The surface this binder covers is mostly helical, formed by the target's C-terminal stretch and a few residues near its N-terminus. The target is a carboxymuconolactone decarboxylase-like domain-containing protein from Actinomycetes, and the binder is a 65-residue miniprotein.

Target sequence: MPHIDVGNDQPGIRSLFFYRPETAGPLSELAETLLRAPSSLERWERELIATHVSELNECRYCATTHAAFTSAQLPDGLDLTIIRADLGTAPISDKLKALLAIAAAVQQNGKEVTAELIDRARAVEATDLEIHDTVLIAAAFCMFNRYVDGLATTVPDDPDNYSTRAQALVRDGYLPVVELARAHQAARAL

Starting binder: SPPIRTPEELEEQLEAVAGDPAGRDLLEIFRVHQRMRDHTSPEDVELHFRLMTIAARRLQARLRQ

The two are predicted to dock like this:
Amino acid sequence: MPHIDVGNDQPGIRSLFFYRPETAGPLSELAETLLRAPSSLERWERELIATHVSELNECRYCATTHAAFTSAQLPDGLDLTIIRADLGTAPISDKLKALLAIAAAVQQNGKEVTAELIDRARAVEATDLEIHDTVLIAAAFCMFNRYVDGLATTVPDDPDNYSTRAQALVRDGYLPVVELARAHQAARAL
Amino acid sequence: SPPIRTPEELEEQLEAVAGDPAGRDLLEIFRVHQRMRDHTSPEDVELHFRLMTIAARRLQARLRQ
């Protein structure tokens, strides 16, 4: 049960967006930019970084949600269950593995990103922008994970909740929920 | 009160109260969402419609007082 009365039945971060649309806007635009704007990192790769950080922070809602988003965007022939079972042997690029190690370091403490980790990423062709975005995604998901868990938001058990939202995410991105939150706020105020 | 069963009917009711600042804000929220409708899940489209209809009815009632 959430620590505050959110005034709605939405799960996870959606309940908080409905509760406070003023922050839902900026937070959703950040996620849209980091995870969906044009990049040399594929959308599923960025979602995997978010998923990995969420797993390390033990945020079940965010890890399950972003695993579903990753899975919905995976190239044919890849299986997220196999990838998540052991990242070291996963059939993903050496660049993505090096970036995931940087993300894991950020999750512990930003100062854990050592020159050695950076050198390893550069040795496998990671660009400055890819490193920048990896660090920022990792930091942003620490914030999202703590937000969602810090208020004890509802975590759905039904896998269909996550897969349905993943289909919507792939089609529509992170922004449509903001207008829904604004409609909820307007209805409540009247 | 006229029925609100379609987005067109909802827009008409919101336009009717748009002279009030709250009505103008509701109309803007509705119109932004209509532009995004094809990029929103069917479930969230229906939820938005219900919420906006509730808000329109509450404003209408407030303005009659």
């Amino acid at each position: 049960m959430p620590h505050i009365d959110v005034g709605n039945d939405q799960p996870g971060i959606r309940s908080l967006f409905f509760y406070r649309p003023e922050t839902a806007g900026p937070l959703s635009e950040l996620a849209e930019t980091l995870l969906r704007a044009p990049s040399s990192l594929e959308r599923w790769e960025r979602e995997l970084i978010a998923t990995h950080v969420s797993e390390l922070n033990e945020c079940r809602y965010c890890a399950t949600t972003h695993a579903a988003f990753t899975s919905a965007q995976l190239p044919d022939g890849l299986d997220l269950t196999i990838i998540r079972a052991d990242l070291g042997t996963a059939p993903i690029s050496d660049k993505l593995k090096a970036l995931l190690a940087i993300a894991a370091a950020v999750q512990q403490n930003g100062k854990e990103v050592t020159a050695e980790l950076i050198d390893r990423a550069r040795a496998v062709e990671a660009t400055d922008l890819e490193i920048h975005d990896t660090v920022l995604i990792a930091a942003a998901f620490c914030m999202f994970n703590r937000y969602v868990d810090g208020l004890a938001t509802t975590v759905p058990d039904d896998p269909d909740n996550y897969s349905t939202r993943a289909q919507a995410l792939v089609r529509d991105g992170y922004l449509p929920v903001v207008e829904l939150a604004r409609a909820h706020q307007a209805a409540r105020a009247l | 009160s006229p029925p609100i069963r379609t987005p067109e009917e909802l827009e008409e009711q919101l336009e009717a109260v748009a002279g009030d600042p709250a009505g103008r804000d509701l109309l803007e929220i509705f119109r932004v969402h209509q532009r995004m409708r094809d990029h929103t899940s069917p479930e969230d489209v229906e939820l938005h419609f219900r919420l906006m209809t509730i808000a329109a009815r509450r404003l209408q009632a407030r303005l009659r007082q």

Every structure and outcome here is predicted by a model, and none comes from an experiment. Each step mutates the current lead, meaning the best binder design so far, and mutations carry forward only when they produce a new lead.

Problem: The starting design has no reliable placement on the target, so its Leu26, in helix 2, has no known partners. How is predicted binding affected by methionine in place of Leu26?

Solution: It isn't, really. The variant also lacks a dependable placement, leaving no contacts to interpret. The starting design remains the current lead.

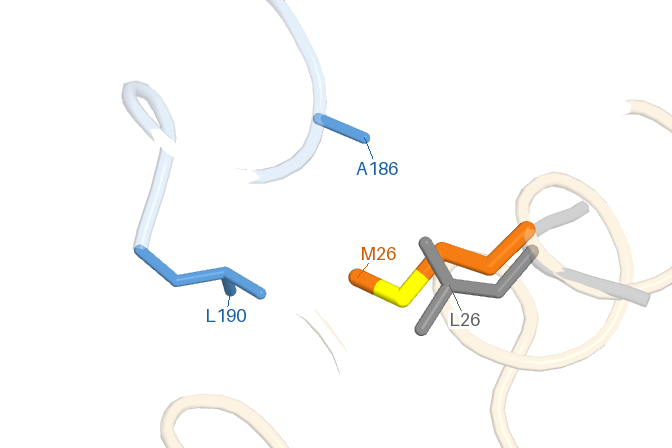
Methionine (orange) in place of the binder's Leu26 (gray), with target residues Ala186 and Leu190 (blue). Each close-up shows one of several predicted models, with close polar atoms joined by dashes; the text counts only contacts that most of the models share.

Problem: The binder's His48 and Leu51, in helix 3, likewise have no established contacts. What does phenylalanine in place of both do to the predicted strength of the complex?

Solution: Strengthens it greatly, and this becomes the current lead. The binder now settles with Phe48 against the target's Glu179, Leu180 and Ala183, and Phe51 against the target's Phe18, Leu180, Ala183 and His184. The rings probably anchor helix 3 by covering a largely nonpolar patch, though neither can be credited alone.

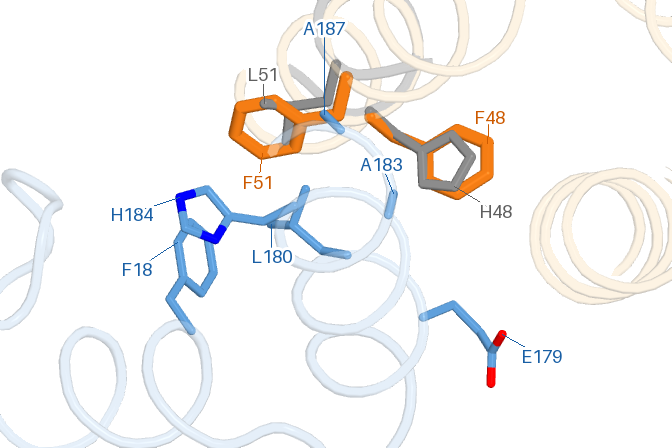
Phenylalanines in place of His48 and Leu51, with the target's Phe18, Glu179, Leu180, Ala183 and His184.

Problem: Asp38, in a binder loop, grazes the target's Arg171 and Asp172. What would you expect proline in place of Asp38 to do to binding, if anything?

Solution: Probably weaken it severely. The binder can no longer be placed reliably. Proline restricts the backbone and may reshape the loop, but the contacts do not explain the loss.

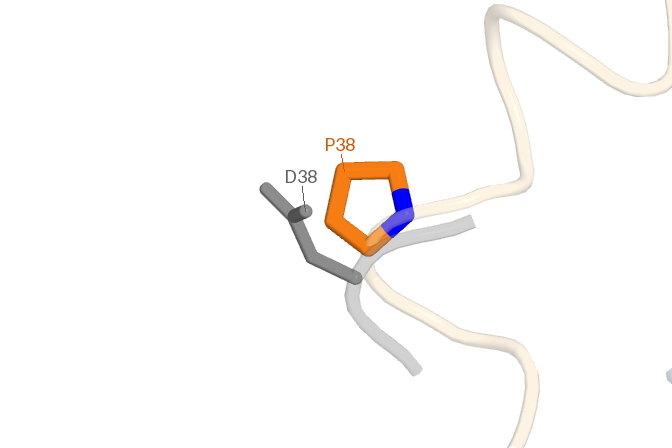
Proline in place of Asp38, with no target residue near enough to draw.

Problem: Val32, in the binder's helix 2, rests against the target's Glu179. Does aspartate in place of Val32 improve predicted binding?

Solution: No, it makes it worse. Asp32 forms a salt bridge with the target's Arg182 but brings its negative charge close to Glu179. Repulsion and the loss of valine's nonpolar surface likely outweigh the new pairing.

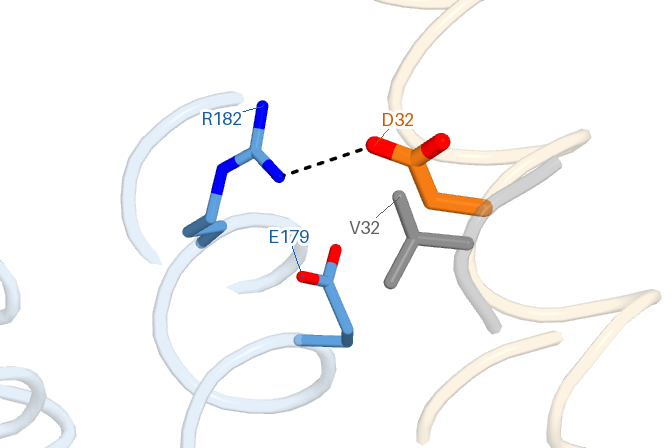
Aspartate in place of Val32, with the target's Glu179 and Arg182.

Problem: In the current lead, Leu26 brushes the target's Ala186 and Leu190. How is modelled binding affected by isoleucine in place of Leu26?

Solution: Very negatively, and the binder's position becomes uncertain. Such faint contacts do not explain the loss. Isoleucine, unlike leucine or methionine, branches next to the backbone and may disturb helix 2.

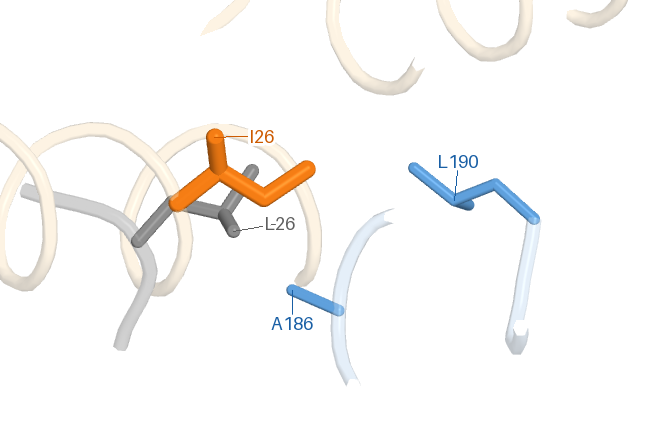
Isoleucine in place of Leu26, with the target's Ala186 and Leu190.

Problem: Thr40, in the binder's loop, lightly touches the target's Arg171, Asp172 and Pro176. What does asparagine in place of Thr40 do to the computed strength of the complex?

Solution: Weakens it, even though Asn40 makes a backbone hydrogen bond to the target's Asp172. The contacts offer no clear reason, but threonine may better support the loop's shape.

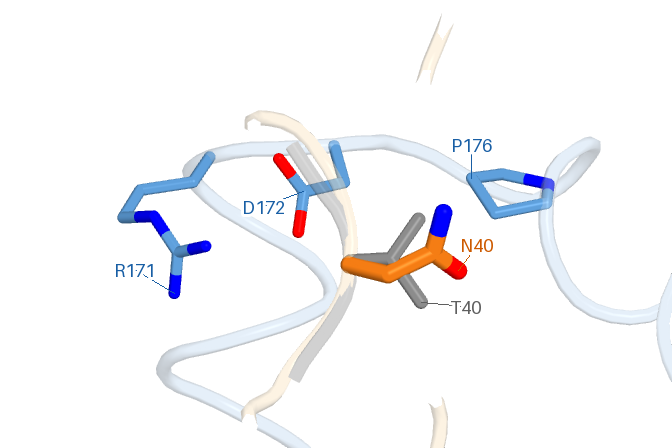
Asparagine in place of Thr40, with the target's Arg171, Asp172 and Pro176.

Problem: The binder's Leu47 just reaches the target's Gln10 and Leu180, while its Phe51 lies against the target's Phe18, Leu180, Ala183 and His184. What would you expect tyrosine in place of Leu47, together with leucine in place of Phe51, to do to binding?

Solution: Probably weaken it sharply. No trustworthy arrangement of the complex emerges. Added bulk at 47, the missing ring at 51, or both could be responsible.

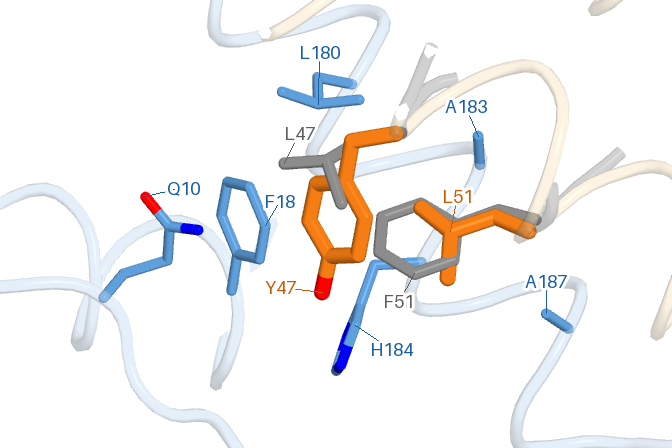
Tyrosine in place of Leu47 and leucine in place of Phe51, with the target's Gln10, Phe18, Leu180, Ala183 and His184.

Problem: The binder's Val32 leans on the target's Glu179, and its Asp38 is in faint contact with the target's Arg171 and Asp172. Does serine in place of Val32, with glutamate in place of Asp38, improve predicted binding?

Solution: No, it makes it worse. Ser32 stays against Glu179 and adds a hydrogen bond to it, while Glu38 finds no lasting partner. Position 32 may prefer a nonpolar side chain, but either mutation could be responsible.

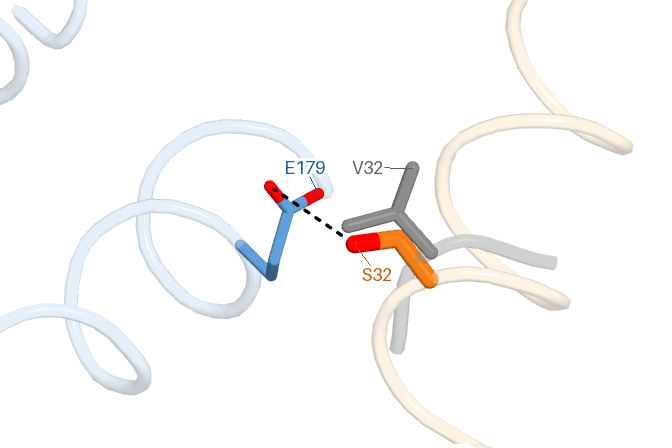
Serine in place of Val32, with the target's Glu179.

Problem: The current lead has Leu47 in helix 3, skimming the target's Gln10 and Leu180. How is predicted binding affected by tyrosine in place of Leu47 alone?

Solution: Very negatively. The binder loses its defined position even with Phe51 present, so tyrosine alone could account for the earlier loss when 47 and 51 change together. Its large, hydroxyl-tipped ring may not fit here.

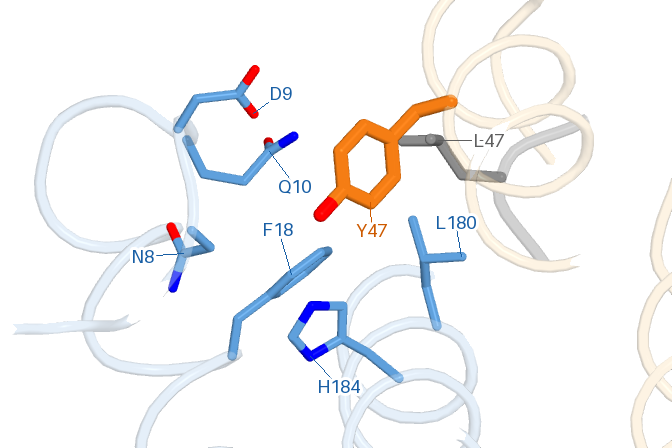
Tyrosine in place of Leu47, with the target's Gln10, Phe18, Leu180 and His184.

Problem: Ala55, in the binder's helix 3, sits against the target's Ala186 and Ala187. What does tryptophan in place of Ala55 do to the modelled strength of the complex?

Solution: Weakens it greatly, leaving no credible placement. The helices meet here through small methyl groups, so there is probably no room for tryptophan's double ring.

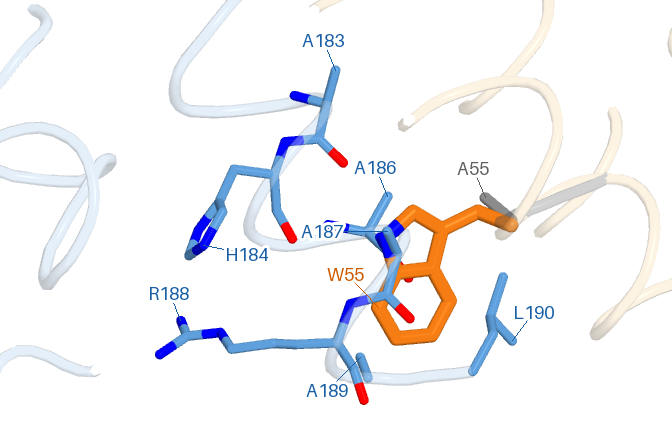
Tryptophan in place of Ala55, laid onto the earlier design's pose, with the target's Ala186 and Ala187.

Problem: Leu59, farther along the binder's helix 3, contacts the target's Leu190. What would you expect methionine in place of Leu59 to do to binding?

Solution: Probably weaken it. Met59 meets the same Leu190, so the contacts leave the difference unexplained. Branched leucine may fit more snugly than flexible methionine.

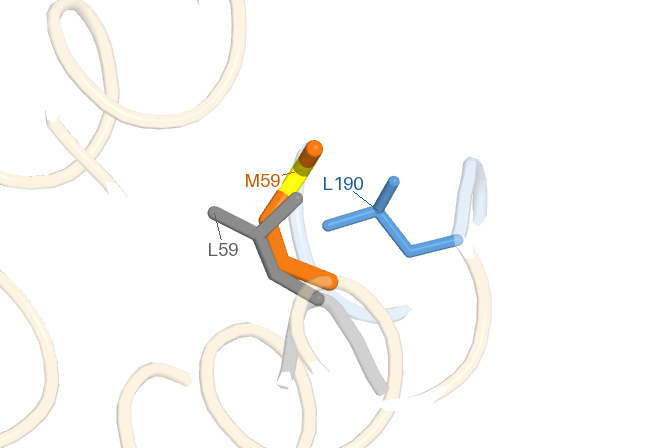
Methionine in place of Leu59, with the target's Leu190.

Problem: In the binder's helix 3, Leu47 grazes the target's Gln10 and Leu180, while Arg58 hydrogen bonds to the target's backbone at Ala187 and lies along its Leu190. Does valine in place of Leu47, with alanine in place of Arg58, improve predicted binding?

Solution: No, it makes it far worse, and where the binder sits becomes unclear. Alanine lacks arginine's reach and hydrogen-bonding tip, and valine suits helices less than leucine does. Either could contribute.

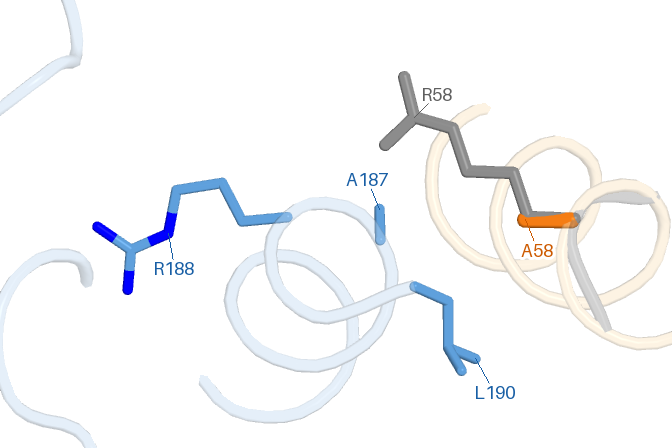
Alanine in place of Arg58, laid onto the earlier design's pose, with the target's Ala187, Arg188 and Leu190.

Problem: His33, in the binder's helix 2, rests on the target's Glu179. How is computed binding affected by tyrosine in place of His33?

Solution: Positively, and Tyr33 joins the two phenylalanines in the current lead. It keeps the contact with Glu179, while the binder's His39 gains a backbone hydrogen bond to the target's Arg171. The larger ring may help settle helix 2 and the neighbouring loop.

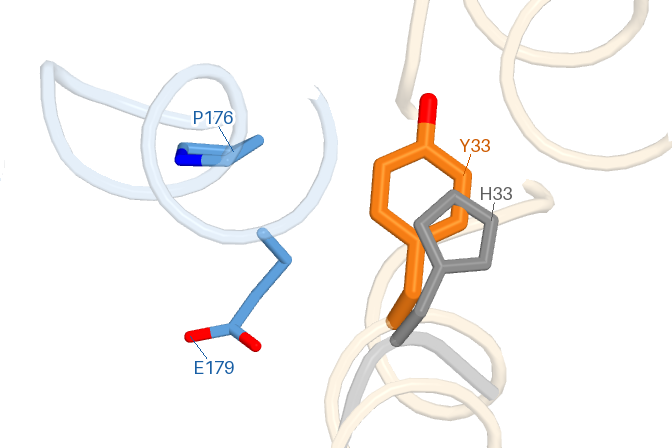
Tyrosine in place of His33, with the target's Pro176 and Glu179.

Problem: With Tyr33 present, the binder's Asp38 has no consistent partner on the target. What does proline in place of Asp38 do to the predicted strength of this complex?

Solution: Strengthens it, and this becomes the current lead. Pro38 and Tyr33 both meet the target's Pro176. The binder's Met36 and Thr40 gain contacts with the target's Leu175 and Arg171 respectively, although its His39 loses the backbone hydrogen bond. The same mutation fares badly alongside His33, so a stiffer loop apparently helps only with tyrosine there to share the packing.

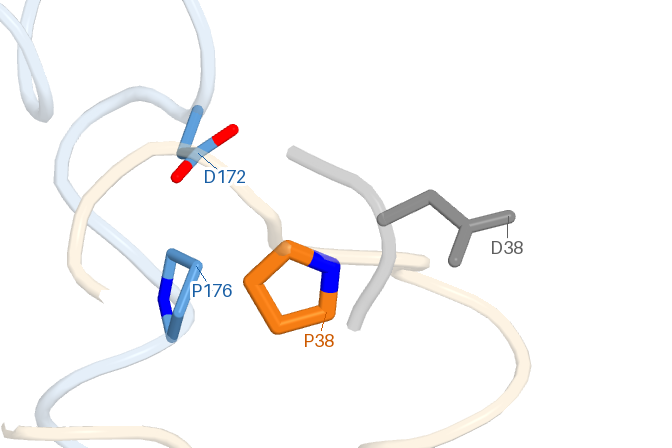
Proline in place of Asp38, the old binder laid onto the new pose, with the target's Asp172 and Pro176.

Problem: Met52, in the binder's helix 3, covers the target's Ala183. What would you expect threonine in place of Met52 to do to binding?

Solution: Probably weaken it severely. Thr52 hardly reaches Ala183, and the interface shifts. The binder's Tyr33, Thr40 and Phe48 lose contact with the target's Pro176, Arg171 and Glu179 respectively, while its His39, Leu47 and Ala55 gain contact with the target's Asp172, Leu180 and Ala187. Short, polar threonine likely leaves a gap that methionine fills.

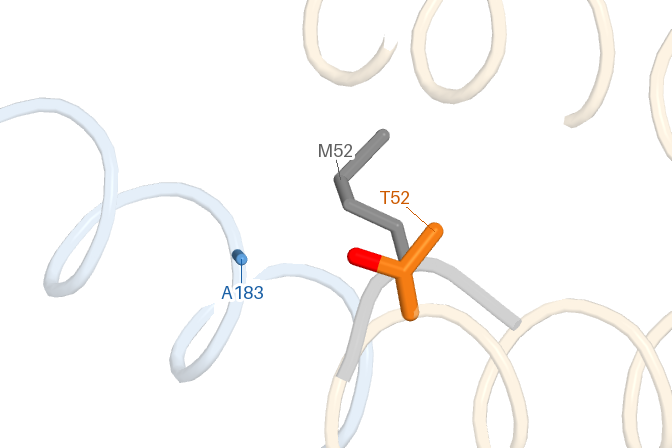
Threonine in place of Met52, with the target's Ala183.

Problem: In the current lead, Ala55 nestles against the target's Ala186. Does serine in place of Ala55 improve modelled binding?

Solution: No, it makes it much worse, and the binder has no dependable position. Serine adds only a hydroxyl, suggesting that this tight spot tolerates polarity as poorly as bulk.

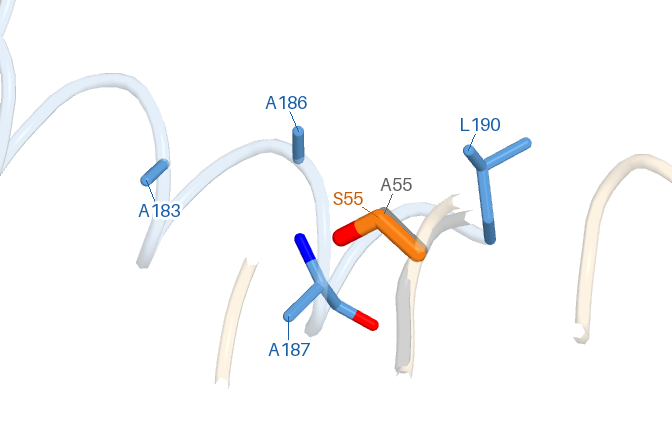
Serine in place of Ala55, laid onto the earlier design's pose, with the target's Ala183, Ala186, Ala187 and Leu190.

Problem: His39, in the binder's loop, lies against and hydrogen bonds to the target's Arg171, while Ile54, in helix 3, contacts the target's Ala187. How is predicted binding affected by asparagine in place of His39 and phenylalanine in place of Ile54?

Solution: Hardly at all, so the current lead stays. Asn39 still touches Arg171 and makes a backbone hydrogen bond to the target's Asp172, and Phe54 still meets Ala187. The binder's Ile29 gains contact with the target's Ala183, and its Arg58 moves its hydrogen bond along the target's backbone from Ala187 to Leu190. These exchanges may roughly cancel.

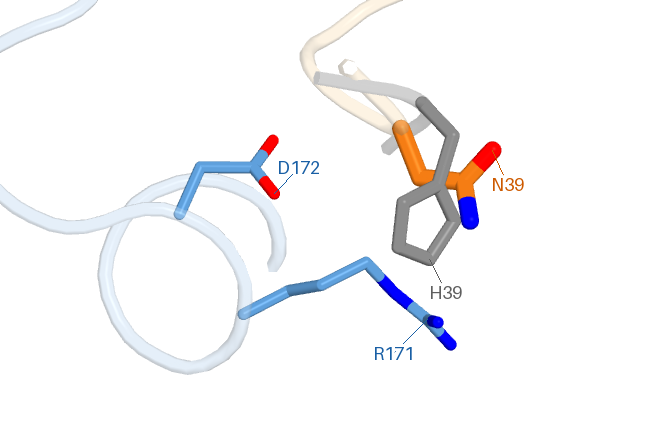
Asparagine in place of His39, with the target's Arg171 and Asp172.

The best design overall carries Tyr33, Pro38, Phe48 and Phe51. It is predicted to bind far better than the start, with a confidently modelled interface.

Final binder: SPPIRTPEELEEQLEAVAGDPAGRDLLEIFRVYQRMRPHTSPEDVELFFRFMTIAARRLQARLRQ

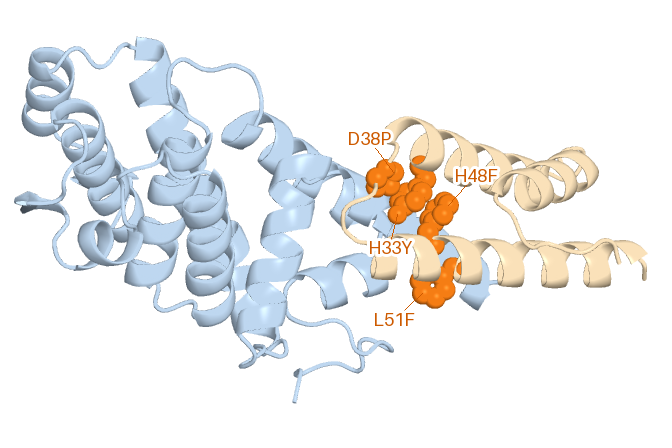
The whole final complex, target pale blue and binder pale orange, with side chains that differ from the start as orange spheres.

The predictions favor a largely nonpolar face on the binder's helix 3. Aromatic rings at 48 and 51 and a long methionine at 52 cover the target's patch around Leu180 and Ala183. Position 54 appears to accept isoleucine or phenylalanine, while 55 favors small, nonpolar alanine and 59 favors leucine. Alongside, the binder's Val32, Tyr33, Met36 and Pro38 cover the target's Leu175, Pro176 and Glu179, with proline helping only once Tyr33 is present. Polar links border these patches, joining the binder's His39, Thr40, Asp44 and Arg58 to the target's Arg171, Asp172, Arg14 and Ala187 backbone respectively.

The predictions disfavor bulk or a hydroxyl at binder position 55, tyrosine at 47, threonine at 52, isoleucine at 26, asparagine at 40, and a negative charge at 32 beside the target's Glu179.